The target is an FG-GAP repeat protein from Streptomyces.

Target sequence: MYPGRTLHLESVRAGGGSSGRGGDGVINDFDKDGYGDIAIGTHKADNYTGRVCVWYGSASGPDRSARFTQATTGIADTPEADDAFGSSVSSGDINGDGYRDLAIGVDGEKLGNSPYAGGVEILYGSASGLSGKGSQWFTRSSPGVPGYPAEDDAFGGTVRLRDTDRDGKSDLYVTGNYSSVLLRGSAAGVTVQRAMTVDGDIIPGMLQ

Starting nanobody, numbered sequentially along its chain: EVQLVESGGGLVQAGGSLRLSCVASGIDDPYGQMAWYRQPPGNERDWVATIFRDAADYADSVKGRFTVSRDNAKNTLYLQMNSLEPEDTATYYCWDNYYRIWGQGTLVTVSS

Predicted starting complex, target first:
């Protein structure tokens, strides 16, 4: 797919992105240098283990890249076939520090005896860009996350970061086949305080 | 081998203070997310506070009374609990988000 290849990103601007066609992707400013950066999830890569590639923009176009998998230092769990790391991506500023952060769906993750229960990985931006260090991992088994792990729930099938409560910090919307969940952003990252189940229709505007 | 060991719990009168410690061994990410949870008798485990990099966040019920901090050189997470109330009686647990592990807990009892 895109192993180590730099994309030409002339005229790409940093901003709130949504997933793109042909792979899930976002454009945002993860290292706060004022140029758009691209994150693309390739969930079918490596026998559906999956990966996320990031290209960092600069004044002369993209000039560095990074590759993240479940084998990356700090990223939760072991890469396994069908985990689908990068099944959905979304970006926003979760902790209000001005660096854009990345939510990554892992909708094929097995939890105990529940295949395809799913999960979500969060990478936080910094002056050096995104890193697995300090990342955050959520499943239905995580304390305070609504719901229970279940086979084929595919929690993390769609992830979206949006500031839904106007506190300047992006909140995390995560779909599952049995219910969807909204988790709040905070200065210390995604929190389970005031988490809610979102039943029925998807919140308008969160899928794009 | 990664372990979290809490200490500093005990019996204290309302209005008093305690400082809990959580010593983390085998951890190689000193900037990772760690948290304190508590489980009141007969209840589920509740979130208390989280620390990430230089920032902390608190449950509304403890904000202004509790302070989470850490000493990365000692791999130790702290919870300073002031103005304790009987409702703060619980077993307090340390949580590490990267390893997804709990400590064994330390009991805090606040008498009126």
């Amino acid at each position: 797919m895109y192993p180590g290849r730099t994309l030409h990103l002339e005229s790409v601007r940093a901003g709130g992105g949504s997933s793109g066609r042909g792979g899930d992707g976002v454009i945002n400013d993860f290292d706060k240098d004022g140029y758009g950066d691209i994150a693309i999830g390739t969930h079918k890569a490596d026998n559906y283990t999956g990966r996320v590639c990031v290209w960092y923009g600069s004044a002369s176009g993209p000039d560095r890249s990074a590759r993240f998998t479940q084998a990356t230092t700090g990223i939760a769990d072991t890469p396994e076939a069908d985990d689908a790391f990068g099944s959905s991506v979304s970006s926003g500023d979760i902790n209000g520090d001005g660096y854009r952060d990345l939510a990554i769906g892992v909708d094929g993750e097995k939890l105990g005896n529940s295949p395809y229960a799913g999960g979500v990985e969060i990478l936080y931006g910094s002056a050096s860009g995104l890193s697995g260090k300090g990342s955050q991992w959520f499943t239905r088994s995580s304390p305070g996350v609504p719901g229970y792990p279940a086979e084929d729930d595919a929690f993390g099938g769609t992830v979206r970061l949006r500031d839904t409560d106007r506190d300047g910090k992006s909140d995390l919307y995560v779909t599952g086949n049995y219910s969807s969940v909204l988790l709040r952003g905070s200065a210390a990252g995604v929190t389970v305080q005031r988490a809610m189940t979102v039943d029925g229709d998807i919140i308008p505007g969160m899928l794009q | 081998e990664v372990q979290l060991v809490e200490s500093g719990g005990g019996l204290v009168q309302a209005g008093g203070s305690l400082r809990l410690s959580c010593v983390a061994s085998g951890i190689d990410d000193p900037y990772g997310q760690m948290a304190w949870y508590r489980q009141p008798p007969g209840n589920e485990r509740d979130w208390v506070a989280t620390i990430f990099r230089d920032a902390a966040d608190y449950a509304d019920s403890v904000k202004g009374r509790f302070t989470v901090s850490r000493d990365n050189a000692k791999n130790t997470l702290y919870l300073q609990m002031n103005s304790l109330e009987p409702e703060d009686t619980a077993t307090y647990y340390c949580w590490d988000n990267y390893y997804r592990i709990w400590g064994q807990g330390t009991l805090v009892t606040v008498s009126s």

All structures here are computer models, and all binding effects are predicted from them rather than measured.

The first step changes the binder's alanine 56 to threonine, in CDR2, and predicted binding is on par with that of the starting design. The alanine only grazes the target's Ala187 and Ala188, and the threonine only grazes Ala188, so there seems to be little here for a larger side chain to grip. The starting design remains the current lead.

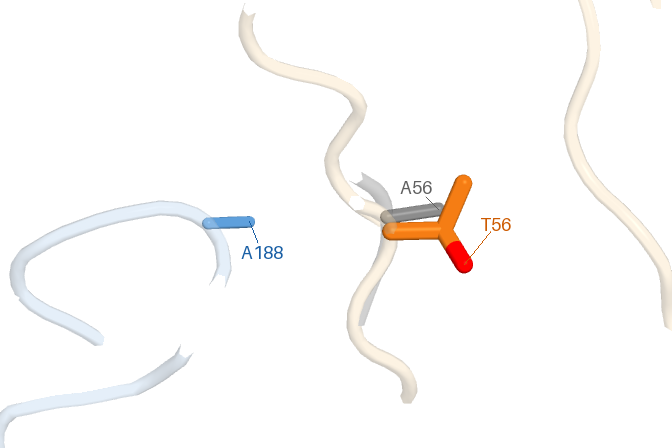
Binder alanine 56 to threonine beside target Ala188, with the old side chain in gray, the new one in orange and the target in blue. Dashes in these pictures mark polar contacts in a single prediction; only those that persist from model to model count as bonds in the text.

Next, alanine 56 to threonine is paired with aspartate 28 to threonine, in CDR1. In the model, this variant behaves as a binder equivalent to the current lead. Position 28 has no lasting contact with the target as either residue, and Thr56 again just brushes the target's Ala188. Neither mutation is kept.

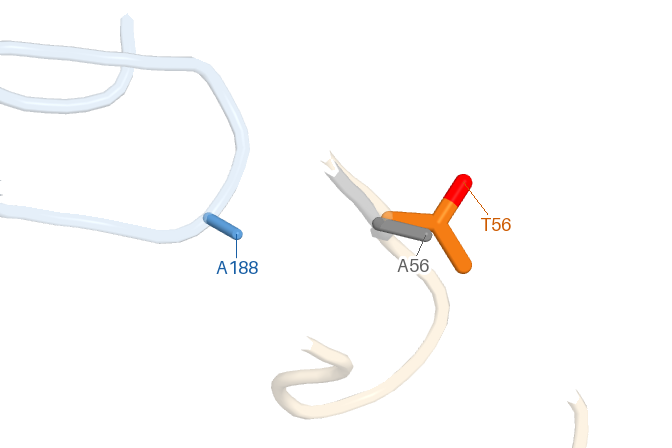
Binder alanine 56 to threonine, shown with target Ala188.

In CDR3, changing tyrosine 98 to phenylalanine gives a variant predicted to bind as well as the current lead. The tyrosine rests against the target's Gly74, while phenylalanine, the same ring without a hydroxyl, also reaches Thr73 and Lys133. Nearby, the binder's Arg100 trades its salt bridge with target Asp77 for one with Glu121. The reshuffle brings no clear benefit, and Tyr98 stays.

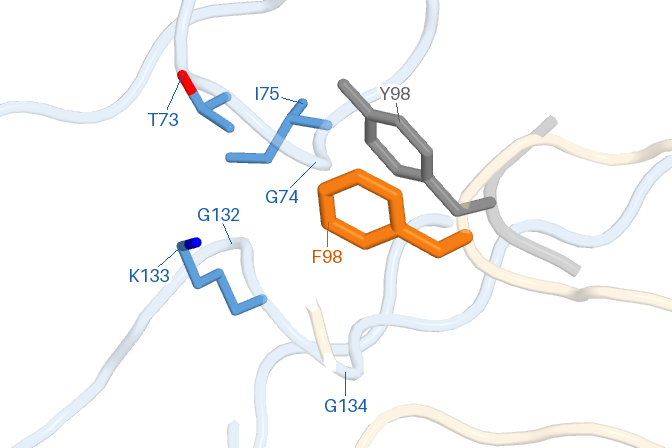
Binder tyrosine 98 to phenylalanine, with target residues including Thr73, Gly74 and Lys133.

The next step changes arginine 100 to serine, also in CDR3. On this prediction, the mutation makes binding stronger. Arginine forms a salt bridge with the target's Asp77 and lies against Trp137, whereas serine hardly reaches Trp137. Elsewhere, the binder's Phe52 gains contact with target Gly189, and its Arg53 loses a hydrogen bond to the backbone of target Gly125. These contacts don't readily explain the gain, though a long, charged side chain may cost more to accommodate here than it repays. The Ser100 variant becomes the current lead.

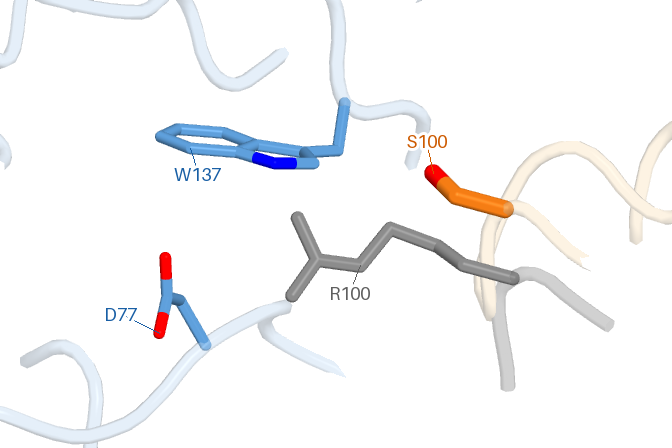
Binder arginine 100 to serine, with target Asp77 and Trp137.

Now threonine 50 to tryptophan, in CDR2, comes together with tryptophan 95 to phenylalanine, in CDR3. If I had to sum up the prediction, it would be much worse. In the current lead, Thr50 skims the target's Ala188 and Gln193, and Trp95 sits against Pro143. The variant cannot be placed reliably on the target, so its contacts are unknown. Crowding at position 50 or lost packing at 95 could be responsible, and both mutations are dropped.

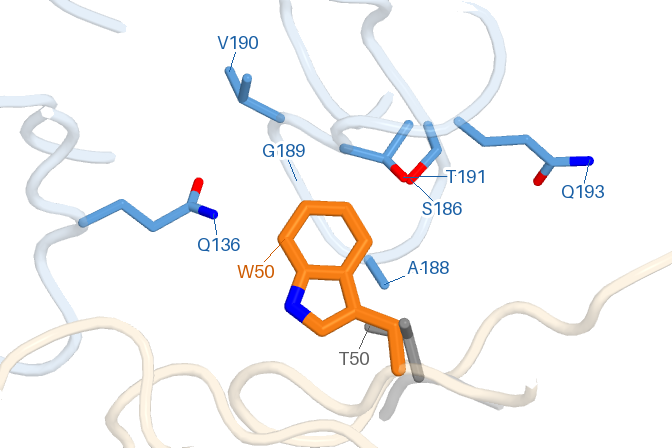
Binder threonine 50 to tryptophan, with target residues including Gln136, Ala188 and Gln193.

With phenylalanine 52 to tryptophan, in CDR2, computed binding is about level with that of the current lead. Phe52 nestles among the target's Tyr124, Gly134, Ala188 and Gly189. Tryptophan occupies much the same spot, reaches Asn95 and hydrogen-bonds to the Gly134 backbone. The binder's Ala55 also gains contact with target Ala188, but its Arg53 loses a salt bridge to target Asp97. The gains and the loss may cancel, and Phe52 stays.

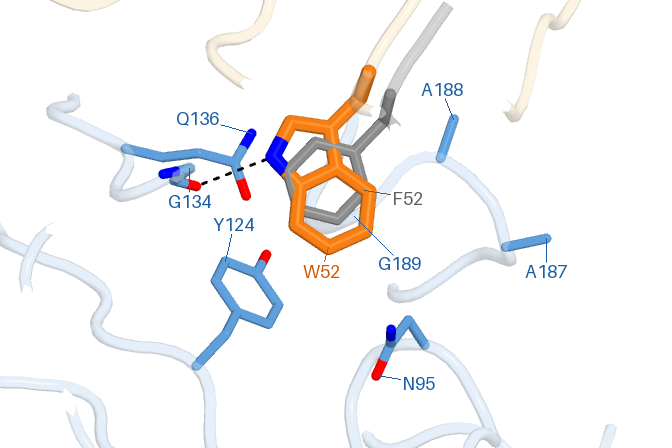
Binder phenylalanine 52 to tryptophan, with target residues including Asn95, Tyr124, Gly134 and Ala188.

At the same position, phenylalanine 52 to serine yields a severely compromised binder in the model, with no dependable bound arrangement. Glycine and alanine leave the target's backbone open to a flat ring, and a small, polar serine probably cannot cover that surface. The current lead is unchanged.

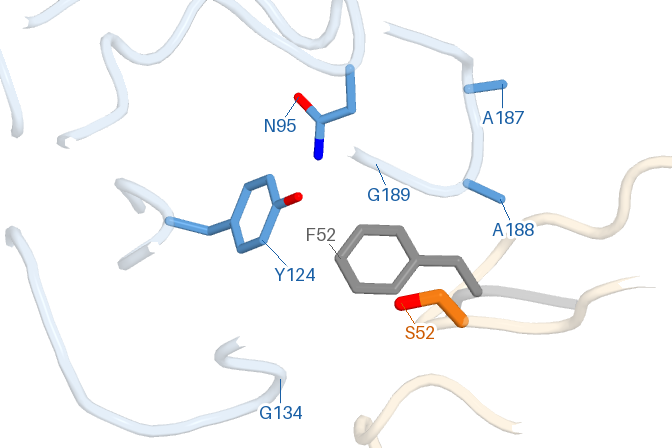
Binder phenylalanine 52 to serine, with target residues including Tyr124, Gly134, Ala188 and Gly189.

Back in CDR3, asparagine 97 to glutamate is predicted to make a far worse binder than the current lead. Asn97 meets a target strand, lying against Gln136 and hydrogen-bonding to the backbone of Trp137. The variant's placement is too uncertain to read contacts from. Glutamate is longer, negatively charged and lacks the amide's hydrogen-bond donor, any of which could spoil a close fit to the strand. Asn97 is retained.

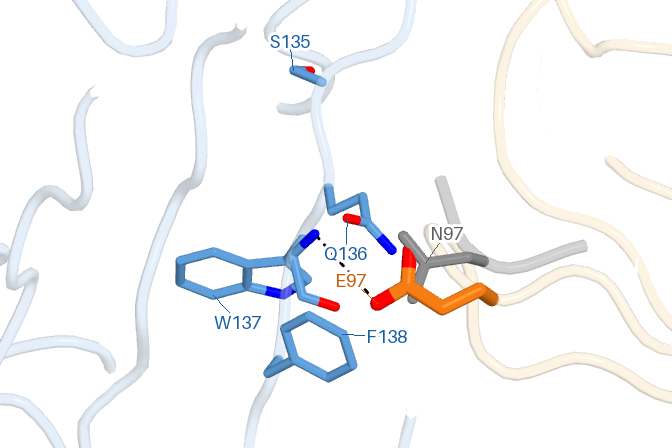
Binder asparagine 97 to glutamate, with target Ser135, Gln136, Trp137 and Phe138.

The following step changes tyrosine 31 to arginine, in CDR1, which on this prediction would weaken binding. Tyrosine lies along the target's Lys133, while arginine makes only glancing contact with Lys133 and Gly134. The binder's Asp29 also loses its hydrogen bond to the Gly134 backbone. Repulsion between two positive side chains is a plausible cause, and the mutation is set aside.

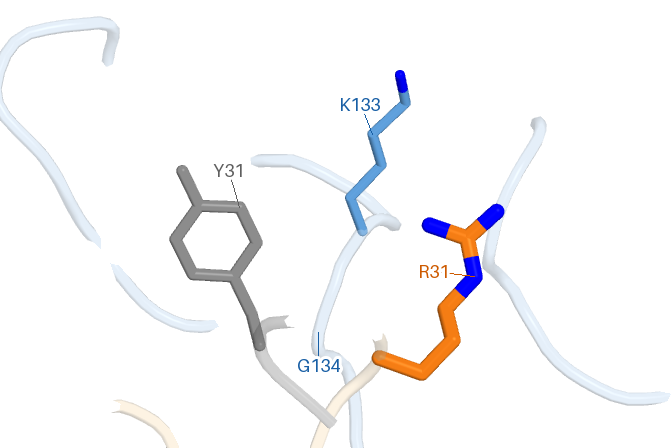
Binder tyrosine 31 to arginine near target Lys133 and Gly134, with the old binder laid onto the new pose.

Aspartate 29 to tyrosine, in CDR1, is then combined with phenylalanine 52 to arginine. In a word, the predicted result is worse. The pair replaces both a hydrogen-bond partner of the target's Gly134 backbone and the ring that sits against Tyr124 and its neighbors. No trustworthy complex emerges. Losing the ring is a reasonable suspect, given the serine result, but the two effects cannot be separated. Neither mutation is carried forward.

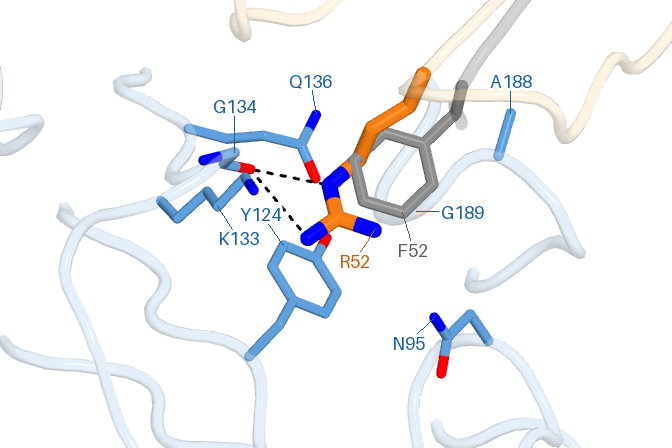
Binder phenylalanine 52 to arginine, with target residues including Tyr124, Lys133, Gly134 and Ala188.

Another pair follows, aspartate 29 to asparagine and tyrosine 98 to lysine. This variant's predicted binding is far stronger than that of the current lead. Asn29 keeps the hydrogen bond to the target's Gly134 backbone while shedding a negative charge. Before the change, Tyr98 rests on the target loop of Gly74, Ile75 and Ala76 and bonds to the backbone of Ile75. Lys98 lies along Gly74 and Ala76 and bonds to the backbone of Gly74 instead.

A flexible chain tipped with a positive amine suits exposed backbone oxygens, which may be part of the explanation, although this step cannot assign the credit to either mutation. Both join Ser100 in the current lead.

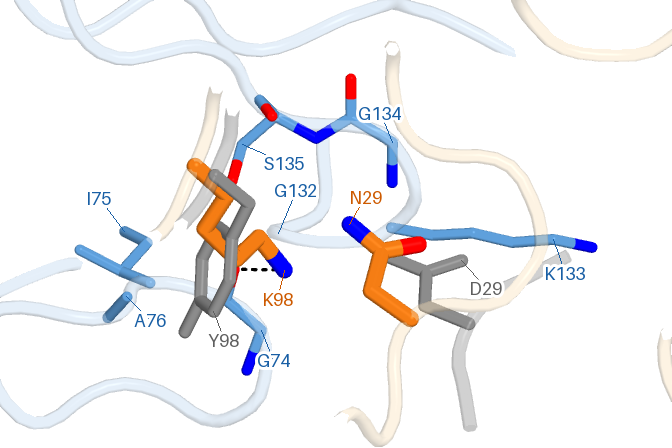
Binder tyrosine 98 to lysine and aspartate 29 to asparagine, with target residues including Gly74, Ile75, Ala76 and Gly134.

Changing serine 100 to arginine restores the starting residue, and the variant behaves as a much poorer binder in the model. Where serine only brushes the target's Trp137, arginine presses against Trp137 and Thr139 and hydrogen-bonds to Thr139 and Ser141. The added contacts don't account for the loss. Its charge may sit badly near the binder's new Lys98, but arginine also trails serine when position 98 is tyrosine, so that is unlikely to be the whole story. Ser100 stays.

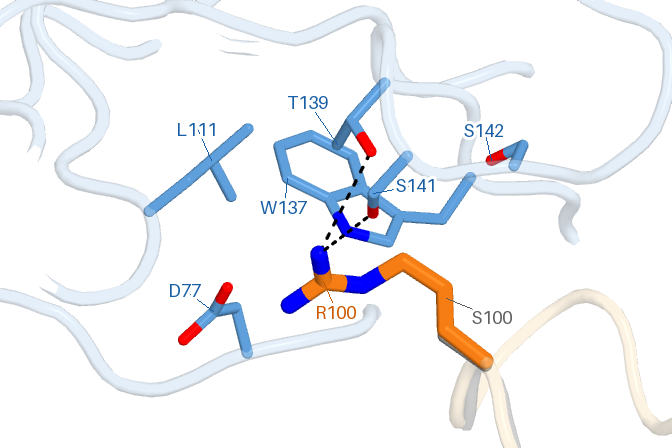
Binder serine 100 to arginine, with target residues including Trp137, Thr139 and Ser141.

Next come phenylalanine 52 to tryptophan and asparagine 97 to aspartate. Together they are expected to make a far worse binder than the current lead, and the model finds no convincing way to seat it. Tryptophan alone is neutral on an earlier lead, so suspicion falls on Asp97, which, like glutamate, would put an acid where an amide bonds to the target's Trp137 backbone. Aspartate is not tested alone, however, and both mutations are discarded.

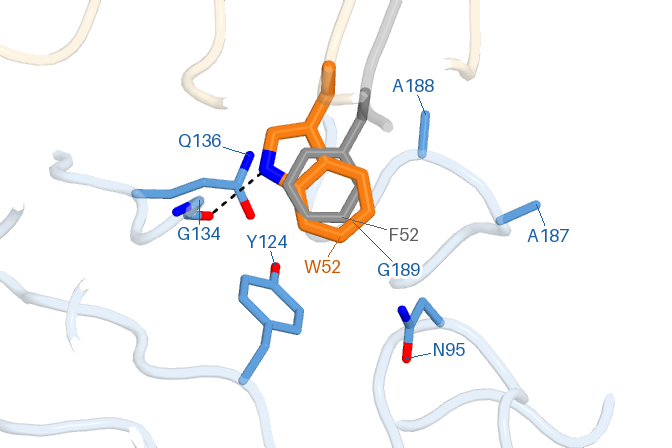
Binder phenylalanine 52 to tryptophan, with target residues including Tyr124, Gly134, Gln136 and Ala188.

Alanine 55 to glutamine, in CDR2, is tried with serine 100 to asparagine. On this prediction, binding would be about the same. Gln55 touches the target's Ala187, as alanine does. Asn100 replaces serine's faint contact with target Trp137 with hydrogen bonds to the backbone and side chain of Ser141. Such bonds may do little more than replace bonds to water, and the current lead stands.

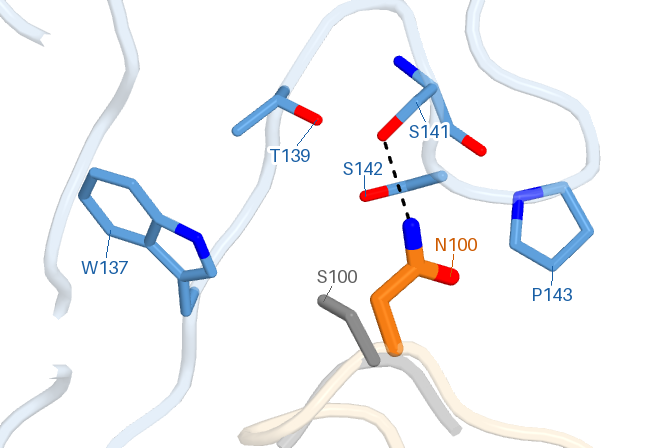
Binder serine 100 to asparagine, with target residues including Trp137, Thr139 and Ser141.

The next mutation is tyrosine 31 to aspartate, and my one-word summary of the prediction is better. Simple packing against the target's Lys133 becomes a salt bridge, and the binder's Lys98 gains a hydrogen bond to the backbone of target Gly132. With arginine faring worse than tyrosine here and aspartate better, charge pairing with Lys133 is the likely reason. Asp31 enters the current lead.

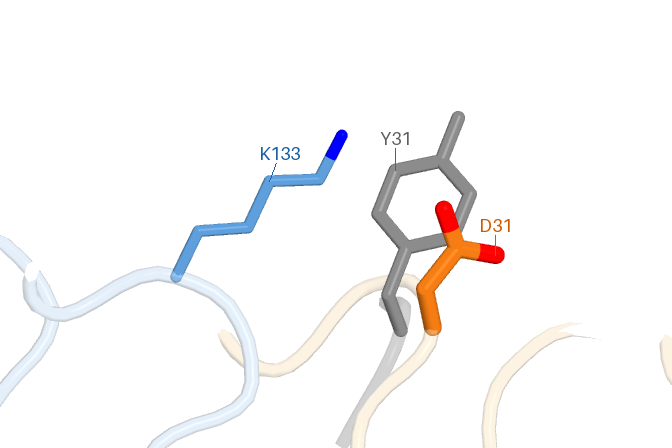
Binder tyrosine 31 to aspartate, with target Lys133.

Phenylalanine 52 to tryptophan is now tried alone on this background, and its modelled binding is weaker than that of the current lead. As before, the larger ring reaches the target's Asn95 and bonds to the Gly134 backbone, while binder Ala55 picks up target Ala188. This time, the binder's Gln33 stops packing against target Gln136, and Lys98 loses both its Gly132 bond and its contact with target Ser135. The extra bulk may shift the binder enough to disturb contacts this lead relies on. Phe52 is kept.

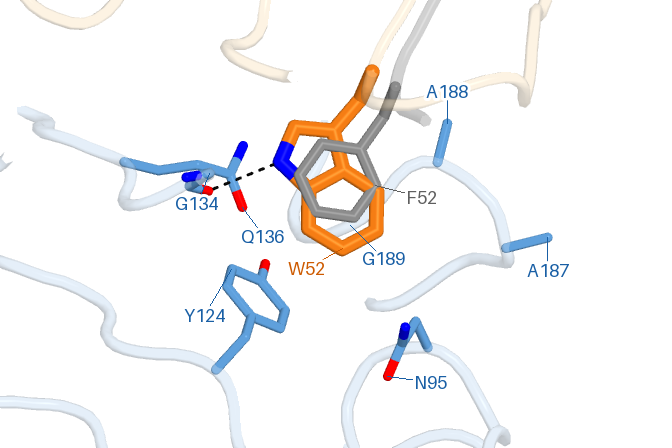
Binder phenylalanine 52 to tryptophan, with target residues including Asn95, Tyr124, Gly134 and Gln136.

Changing lysine 98 to aspartate produces what is predicted to be a badly compromised binder. Lys98 links two target loops by bonding to the backbones of Gly74 and Gly132, and it lies against Gly74, Ala76 and Ser135. The variant has no reliable bound position. Aspartate is short, negative and unable to donate those hydrogen bonds, so it is probably a poor match for the backbone oxygens. Lys98 remains.

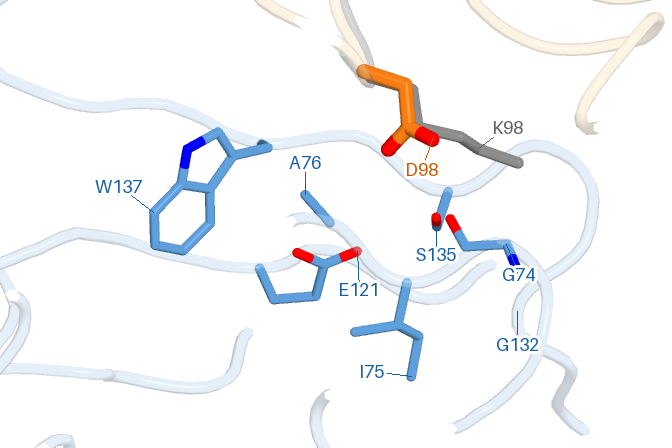
Binder lysine 98 to aspartate, with target residues including Gly74, Ala76, Gly132 and Ser135.

The best design overall carries aspartate 29 to asparagine, tyrosine 31 to aspartate, tyrosine 98 to lysine and arginine 100 to serine. It is predicted to bind far better than the starting nanobody, and its interface is modelled with confidence.

Final sequence: EVQLVESGGGLVQAGGSLRLSCVASGIDNPDGQMAWYRQPPGNERDWVATIFRDAADYADSVKGRFTVSRDNAKNTLYLQMNSLEPEDTATYYCWDNKYSIWGQGTLVTVSS

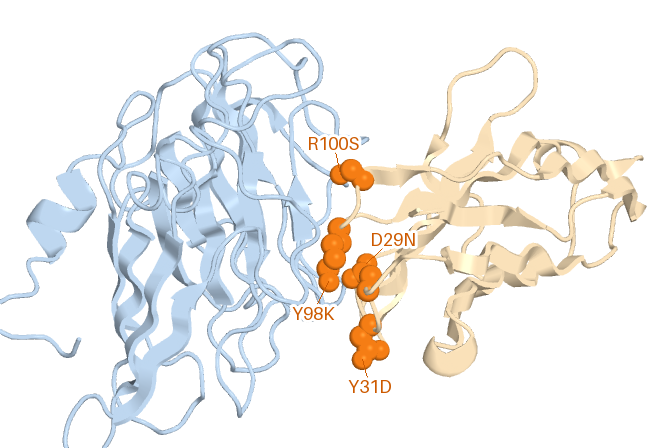
The whole final complex, with the target in pale blue, the binder in pale orange and the side chains that differ from the start as orange spheres.

Against this target, the predictions favor a binder that fits the exposed backbone of several loops and the strand around Gln136 and Trp137. On the binder, that means phenylalanine at 52 to cover target Tyr124 and its small neighbors, asparagine at 97 to bond to the strand, lysine at 98 to reach the backbones of Gly74 and Gly132, and aspartate at 31 to pair with Lys133. Position 100 does best with a modest, uncharged polar residue such as serine or asparagine. Asn29 belongs to the best design, but its own contribution is unknown.

The final model also draws on binder contacts that are never varied alone: Gln33 with target Gln136 and the backbones of Ala188 and Val190, Arg53 with target Asp97, Trp47 with target Gln193, Tyr99 with target Ala76, and the rings of Tyr37, Trp95 and Trp102 around target Pro143. Binder positions 28, 55 and 56 seem indifferent to the mutations tried.

The predictions argue against arginine at 31 or 100, an acid at 97 or 98, removing the ring at 52, and combining tryptophan at 50 with phenylalanine at 95. Enlarging the ring at 52 is neutral at best. Extra contacts alone do not reliably improve predicted binding here, and the favored side chains are those whose size, charge and hydrogen-bonding groups suit the patch of target they face.